How can a small protein cover a surface that mixes greasy side chains with charged and polar groups? Burying the former is favorable, but the latter need partners to replace the water they lose. This is the task on a DUF1027 domain-containing protein from Bacillales.

Target: MIKVGDKYFEMIEQYRDCFDEEQFANRYSEILDKYDFVVGDFGYEQLRLKGFYKDSNKKVEISKRFATIQDYLLEYCNFGCAYFILRRIPERELKKLRAQEEIEANASDKLHDVKIAPSLPSDQKQKDS

Starting minibinder, 81 residues long: QEISYRIVSASISFAFDPEYDEYIVFLNMTVEPEDGSEMYFFLREFYPREALESEEGVREVVREMMREMFRKIREKLEALQ

Computed backbone of the complex, before any changes:
């Protein structure tokens, strides 16, 4: 879990092991607080941060949604430029994650035998085999 | 064990990287497990140029990317239990 000020982030993806917490904190601006995701890239030599909203936010431009991050990277990533994708963790999730973080710090394993008996949407279903 | 979720959105993109003579392939997915939360996944892989020169190659790359994505989703959901 990554902390900047009173905000916490989880790493969604990192290319070329480029994330540095101090560098991110130095570049972070409160104008990014409104976004659900922060993408950092090095397409212009220095770390650049850009905010994105979750896909379910239909009130914002499509170009500002999570699904378009790869289009942004393709346009601005100078072939193999390093980047990372962070998700801001909402407060309600932070309480859950702090409890789970303590458990994970004491144990290396995940639970593998939990069954989720879904109330399936009529148009979607997936099972692992 | 059985894990269920709804795919909210999915997008795959291909780009050629001339420095390495390879394709970079992105797969981006948002899913909703039974509890109604949203989870976000991003996958990036590299493929040799020839892997994407045929329709069959493209389909195989897409299949492999999807298989890996479903594995990532399963691992994350199992870790949250």
């Amino acid at each position: 879990m990554i902390k900047v000020g009173d905000k916490y982030f989880e790493m969604i993806e990192q290319y070329r092991d480029c994330f540095d917490e101090e560098q991110f904190a130095n570049r972070y601006s409160e104008i990014l607080d409104k976004y659900d995701f922060v993408v950092g890239d090095f397409g212009y030599e220095q770390l650049r941060l850009k905010g994105f909203y979750k896909d379910s936010n239909k009130k914002v431009e499509i170009s500002k949604r999570f699904a378009t991050i790869q289009d942004y990277l393709l346009e601005y990533c100078n072939f193999g430029c390093a980047y990372f994708i962070l998700r801001r963790i909402p407060e309600r999730e932070l309480k859950k994650l702090r409890a789970q973080e303590e458990i994970e710090a004491n144990a290396s394993d995940k639970l593998h035998d939990v069954k989720i008996a879904p109330s399936l949407p009529s148009d979607q279903k997936q099972k692992d085999s | 064990q059985e894990i269920s979720y709804r795919i909210v959105s999915a997008s795959i993109s291909f780009a050629f990287d001339p420095e390495y003579d390879e394709y970079i392939v992105f797969l981006n997915m948002t899913v909703e497990p039974e509890d109604g939360s949203e989870m976000y996944f991003f996958l990036r892989e590299f493929y040799p140029r020839e892997a994407l020169e045929s329709e069959e190659g493209v389909r195989e790359v897409v299949r492999e990317m999807m298989r890996e994505m479903f594995r990532k989703i399963r691992e994350k959901l199992e870790a949250l239990q």

All structures and binding changes here are computational predictions, not observations. Each variant is made from the parent sequence, the best design so far, and only substitutions that outrank it are carried forward. Substitutions always belong to the binder.

Problem: What follows from S to Y at position 13, in the first strand, and P to I at loop position 18?

Solution: The variant ranks lower. S13 hydrogen-bonds to target Q70 and P18 rests on target F79, but the variant cannot be placed reliably, so its contacts are unknown.

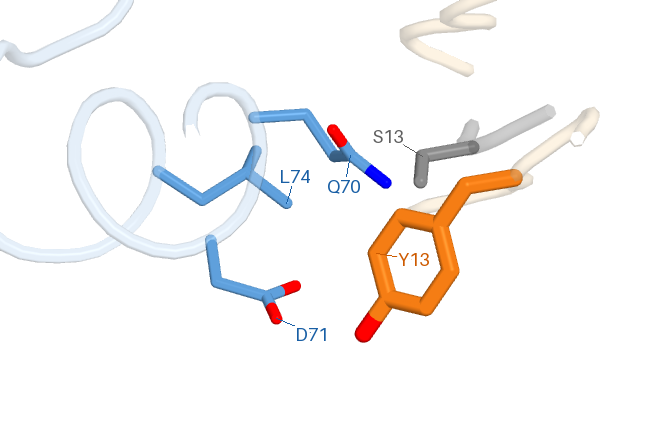
S to Y at position 13 near target Q70, D71 and L74, with the old side chain gray, the new one orange and target residues blue. In every panel, a dashed line is a polar contact in that particular model; a bond that most other predictions lack is treated as absent in the text.

Problem: How about I to L at position 24, in the second strand, with E to K at loop position 38?

Solution: Computed binding goes down. I24 grazes target L74, and E38 hydrogen-bonds to target S56. Without a dependable model of the new complex, the cause stays open.

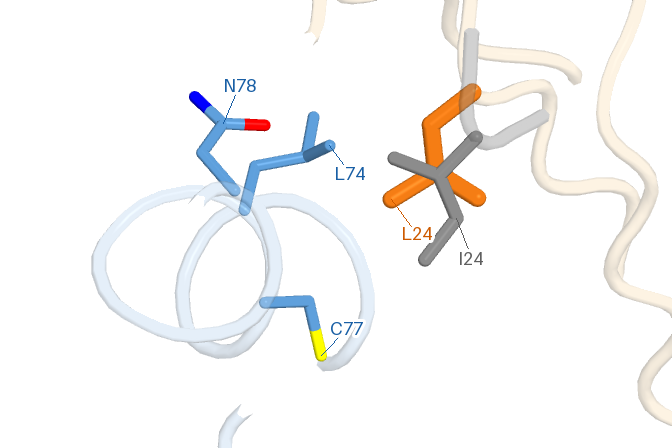
I to L at position 24, beside target L74, C77 and N78.

Problem: What do V to I at position 8 and T to S at position 30, on neighboring strands, do?

Solution: This variant comes out ahead in the prediction and becomes the parent sequence. I8 reaches target D55, which V8 does not steadily touch. S30 keeps threonine's hydrogen bond to D55 and also packs against it. Closer packing may outweigh the bond from binder S9 to D55, lost as the binder shifts.

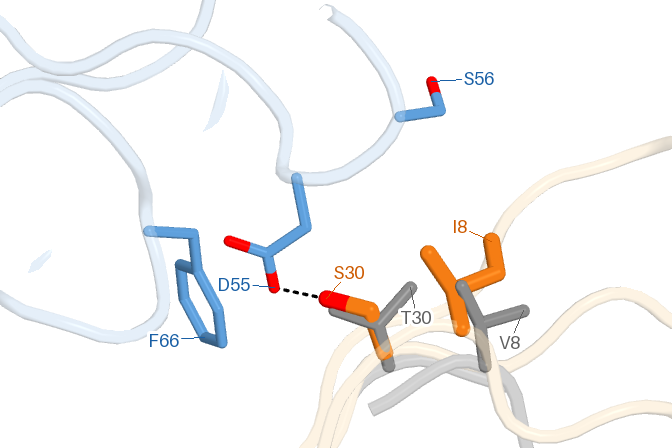
T to S at position 30 and V to I at position 8, with target D55, S56 and F66.

Problem: How does the second strand take F to L at position 26 and N to V at position 28?

Solution: Computed binding drops sharply. F26 lies against target Q70, L74 and Y83, whereas leucine only brushes Q70 and Y83. Valine still meets target F66 but lacks asparagine's hydrogen bonds to Q70 and the A67 backbone. Either loss could matter.

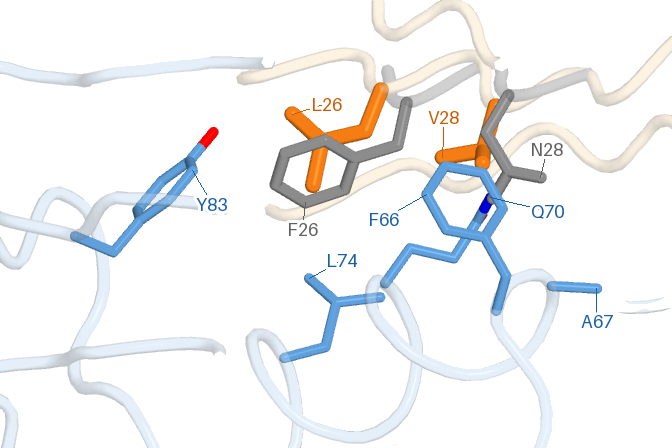
N to V at position 28 and F to L at position 26, facing target F66, A67, Q70, L74 and Y83.

Problem: What about S to T at position 13 and A to W at position 15, both in the first strand?

Solution: The pair ranks much lower. T13 keeps serine's hydrogen bond to target Q70 but loses the one to D71. W15 touches target F79 as well as alanine's partner L74. The binder shifts, suggesting that the added bulk fits poorly.

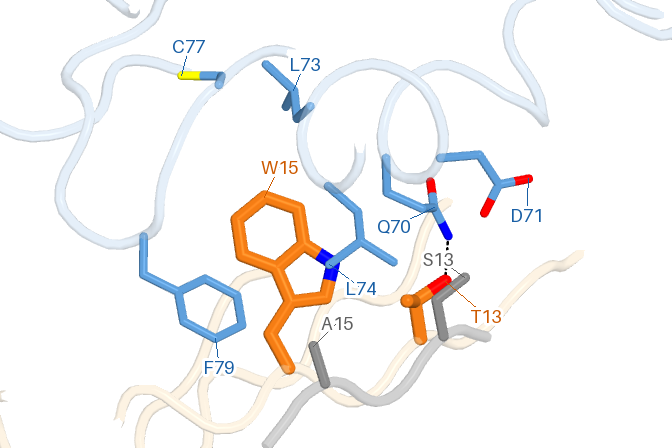
S to T at position 13 and A to W at position 15, near target Q70, D71, L74 and F79.

Problem: Where do S to Q at position 11, in the first strand, and F to V at position 46, in the third, lead?

Solution: The variant ranks higher, and both substitutions stay. Q11 keeps the backbone hydrogen bond to target Q70, trades serine's other bond there for packing, and bonds to target D71. Its reach may offset losses elsewhere: V46 gives up phenylalanine's contacts with target Y15 and F79, while binder R44 exchanges its salt bridge to target E13 and hydrogen bond to Y83 for a bond to Y15.

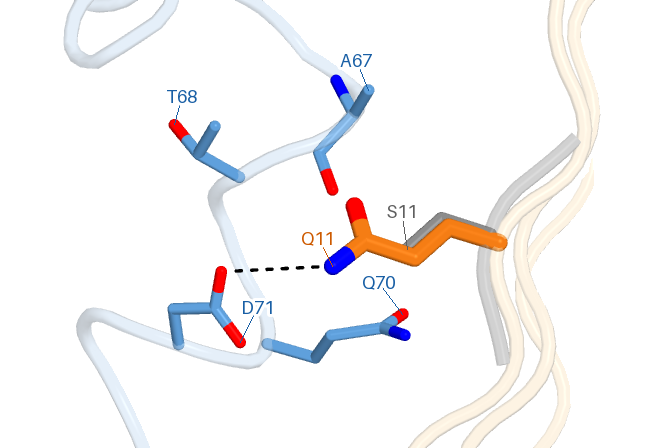
S to Q at position 11, among target A67, T68, Q70 and D71.

Problem: What happens with A to G at position 15 and N to T at position 28?

Solution: Computed binding goes up, giving a new parent sequence. G15 retains little of alanine's packing on target L74 and F79. T28 replaces asparagine's hydrogen bonds with a backbone bond to target Q70, and packs against F66 and Q70. Binder S13 regains its bond to target D71. The smaller residues may let the sheet settle better.

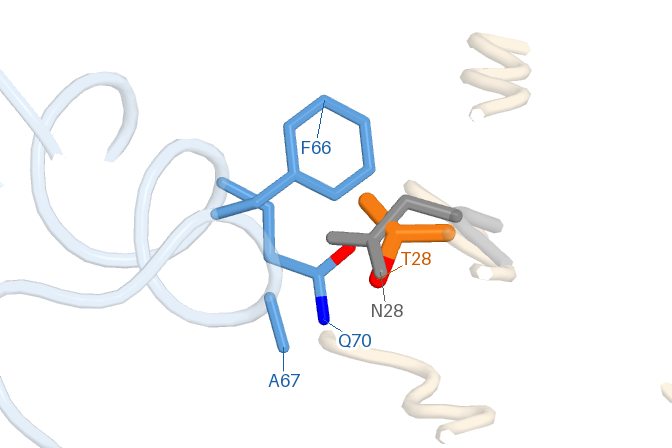
N to T at position 28, against target F66, A67 and Q70.

Problem: How do S to A at position 9, S to G at position 13 and F to M at position 26 fare?

Solution: Together they rank higher and are carried forward. A9 touches target D55 as serine does. G13 swaps serine's bonds to target Q70 and D71 for a backbone bond to Q70. Flexible M26 keeps the ring's contacts with target Q70, L73 and L74 and adds Y83. The binder shifts, and its Q11 now bonds to target T68 instead of D71. The fit may be closer, though no single substitution can be credited.

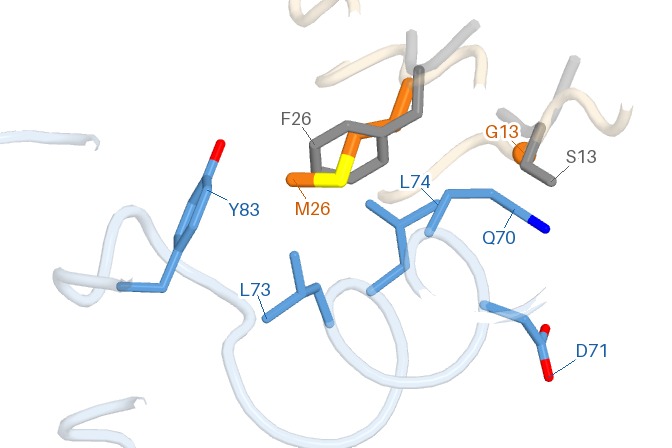
F to M at position 26 and S to G at position 13, with target Q70, D71, L73, L74 and Y83.

Problem: What comes of A to T at position 9, P to K at position 18 and, in the third strand, F to I at position 42?

Solution: The variant falls far behind in the prediction. F42 spans target E13, Q70, L73, Y83 and I85, while isoleucine reaches only E13 and I85. K18 loses proline's contact with target F79. These losses probably outweigh T9's added contact with target A67.

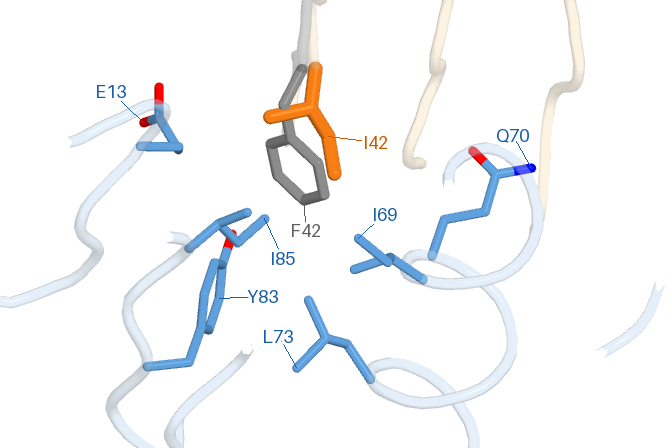
F to I at position 42, surrounded by target E13, Q70, L73, Y83 and I85.

Problem: And F to Q at position 14, in the first strand, with F to P at position 42?

Solution: This ranks far lower, with no trustworthy placement on the target. F14 only skims target L74, so the likelier cause is proline, which removes the broadly packed F42 ring and tends to disrupt strands.

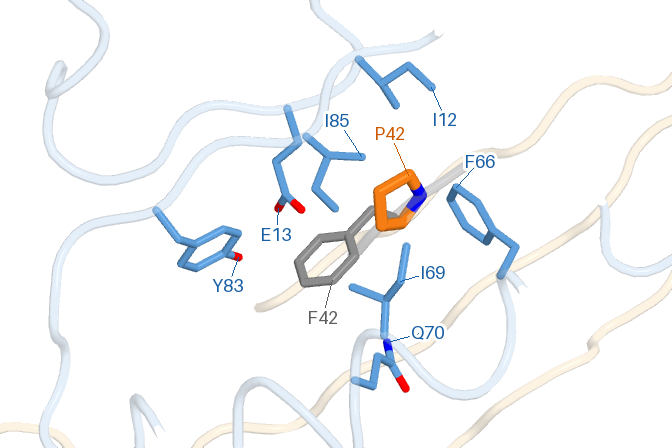
F to P at position 42, near target E13, F66, Y83 and I85.

Problem: What is the effect of R to V at position 44, in the third strand, and L to F at position 77, in the second helix?

Solution: Computed binding declines. R44 packs against and hydrogen-bonds to target Y15, whereas short valine merely grazes target Y83. Neither residue at position 77 steadily touches the target, making the lost arginine the likelier explanation.

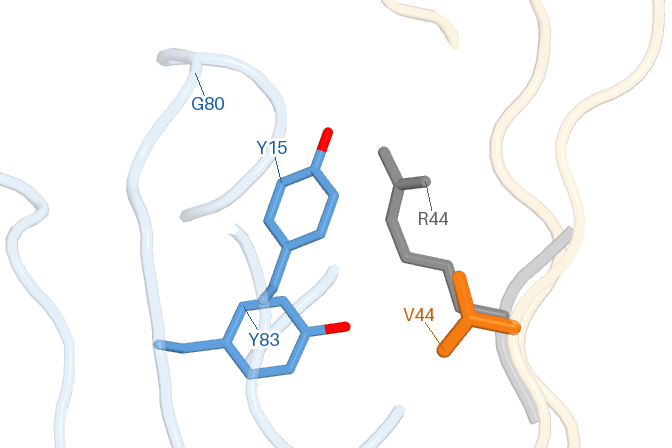
R to V at position 44, beside target Y15, G80 and Y83.

Problem: What if E to Q at position 38 joins F to D at position 41 and F to R at position 42?

Solution: The result ranks much lower. Q38 still bonds to target S56, and D41 loses a faint contact with target F66. R42 forms a salt bridge with target E13 and meets F66 and I85, but leaves Q70, L73 and Y83. A charge pair apparently does not repay the lost aromatic packing.

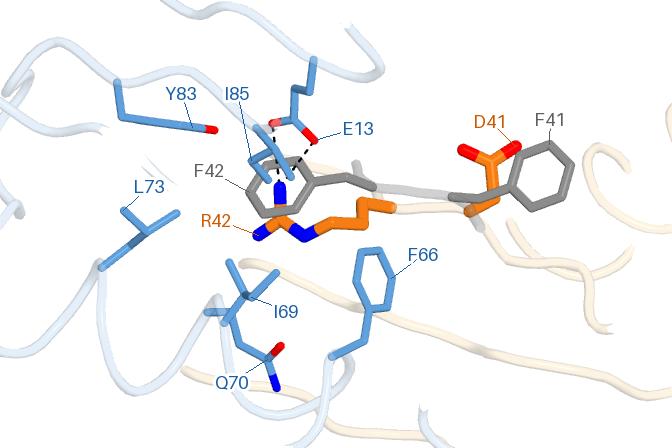
F to R at position 42 and F to D at position 41, with target E13, F66, L73, Y83 and I85.

Problem: How does a variant with I to W at position 12, S to A at position 30 and F to L at position 42 compare?

Solution: It comes out far behind in the prediction. First-strand position 12 hardly touches target Q70 either way. A30 loses serine's hydrogen bond to target D55, and L42 keeps only target I85 among the ring's partners. Hydrophobicity alone seems insufficient there.

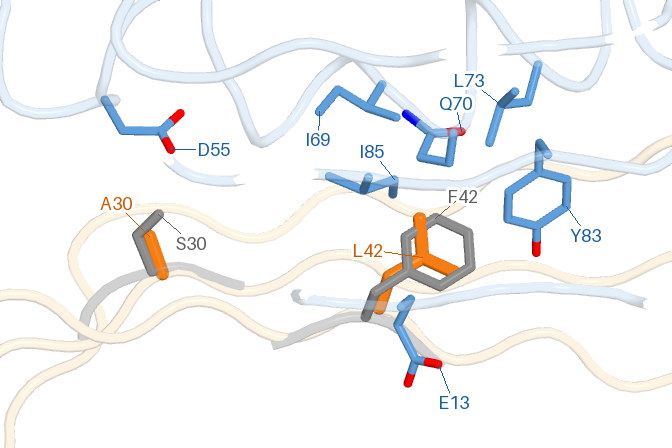
F to L at position 42 and S to A at position 30, with target D55, L73, Y83 and I85.

Problem: What do I to S at position 12 and R to Y at position 44 bring?

Solution: Computed binding falls steeply. Y44 packs against target E13 and Y15 but lacks arginine's hydrogen bond, and binder Q11 loses its hold on target T68 as the binder shifts. S12, like isoleucine, only skims target Q70, though it might weaken the binder's own fold.

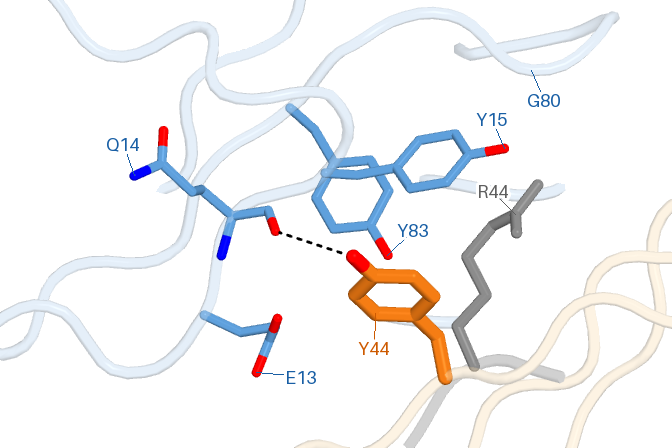
R to Y at position 44, near target E13, Y15 and Y83.

Problem: What about P to I at position 18, T to I at position 28 and Y to F at third-strand position 40?

Solution: The variant ranks lower. F40 preserves tyrosine's contacts with target F37, K54, F66 and R87. I28 adds packing on target I69 but loses threonine's hydrogen bond to the A67 backbone, and I18 has less contact with target F79 than proline does. Those losses plausibly explain the decline.

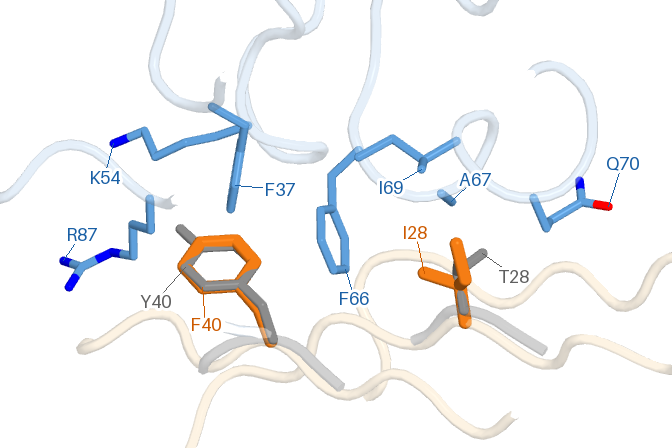
Y to F at position 40 and T to I at position 28, among target F37, K54, F66, A67, I69 and R87.

Problem: How does the first strand respond to G to A at position 13, F to D at position 14 and F to I at position 16?

Solution: Computed binding goes down greatly. G13 makes a backbone bond to target Q70, while F14 and F16 lightly touch target L74 and F79, respectively. The new complex is too uncertain for contacts to explain the drop.

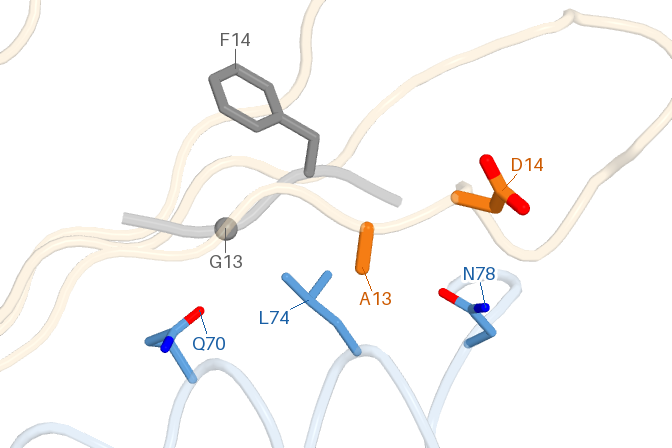
G to A at position 13 and F to D at position 14, laid onto the parent sequence's pose near target Q70, L74 and N78.

The best design is the variant that introduces A9, G13 and M26, inheriting I8, Q11, G15, T28, S30 and V46. It ranks far above the start, with a confidently predicted interface.

Final sequence: QEISYRIIAAQIGFGFDPEYDEYIVMLTMSVEPEDGSEMYFFLREVYPREALESEEGVREVVREMMREMFRKIREKLEALQ

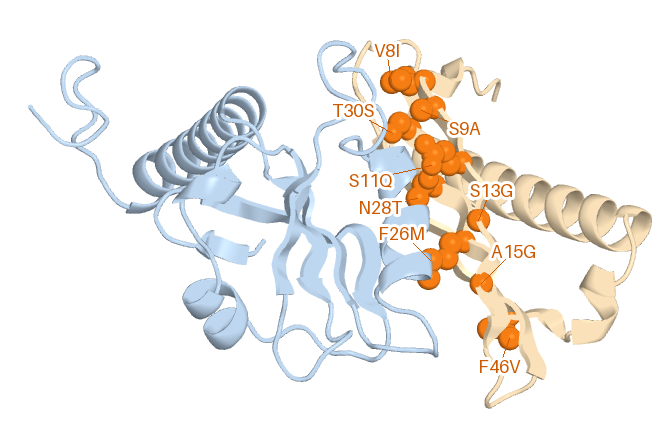
The final complex, with the target pale blue, the binder pale orange and side chains that differ from the start as orange spheres.

The predictions favor a binder sheet with a hydrophobic center: aromatic F42 over target L73, Y83 and I85, flexible M26 against target L73 and L74, and aromatic Y40 by target F37 and F66. Around it they favor hydrogen-bonding side chains, with Q11 meeting target T68 and Q70, T28 the target's A67 backbone, S30 target D55, E38 target S56 and R44 target Y15. Binder I8 and A9 add packing on target D55, as P18 does on target F79, and glycine suits binder positions 13 and 15.

Because the substitutions come in groups, each preference is an inference. With that caution, the predictions argue against replacing binder F42, P18 or R44, enlarging positions 13 and 15, putting purely hydrophobic side chains at 28 or 30, or making 12 and 14 polar.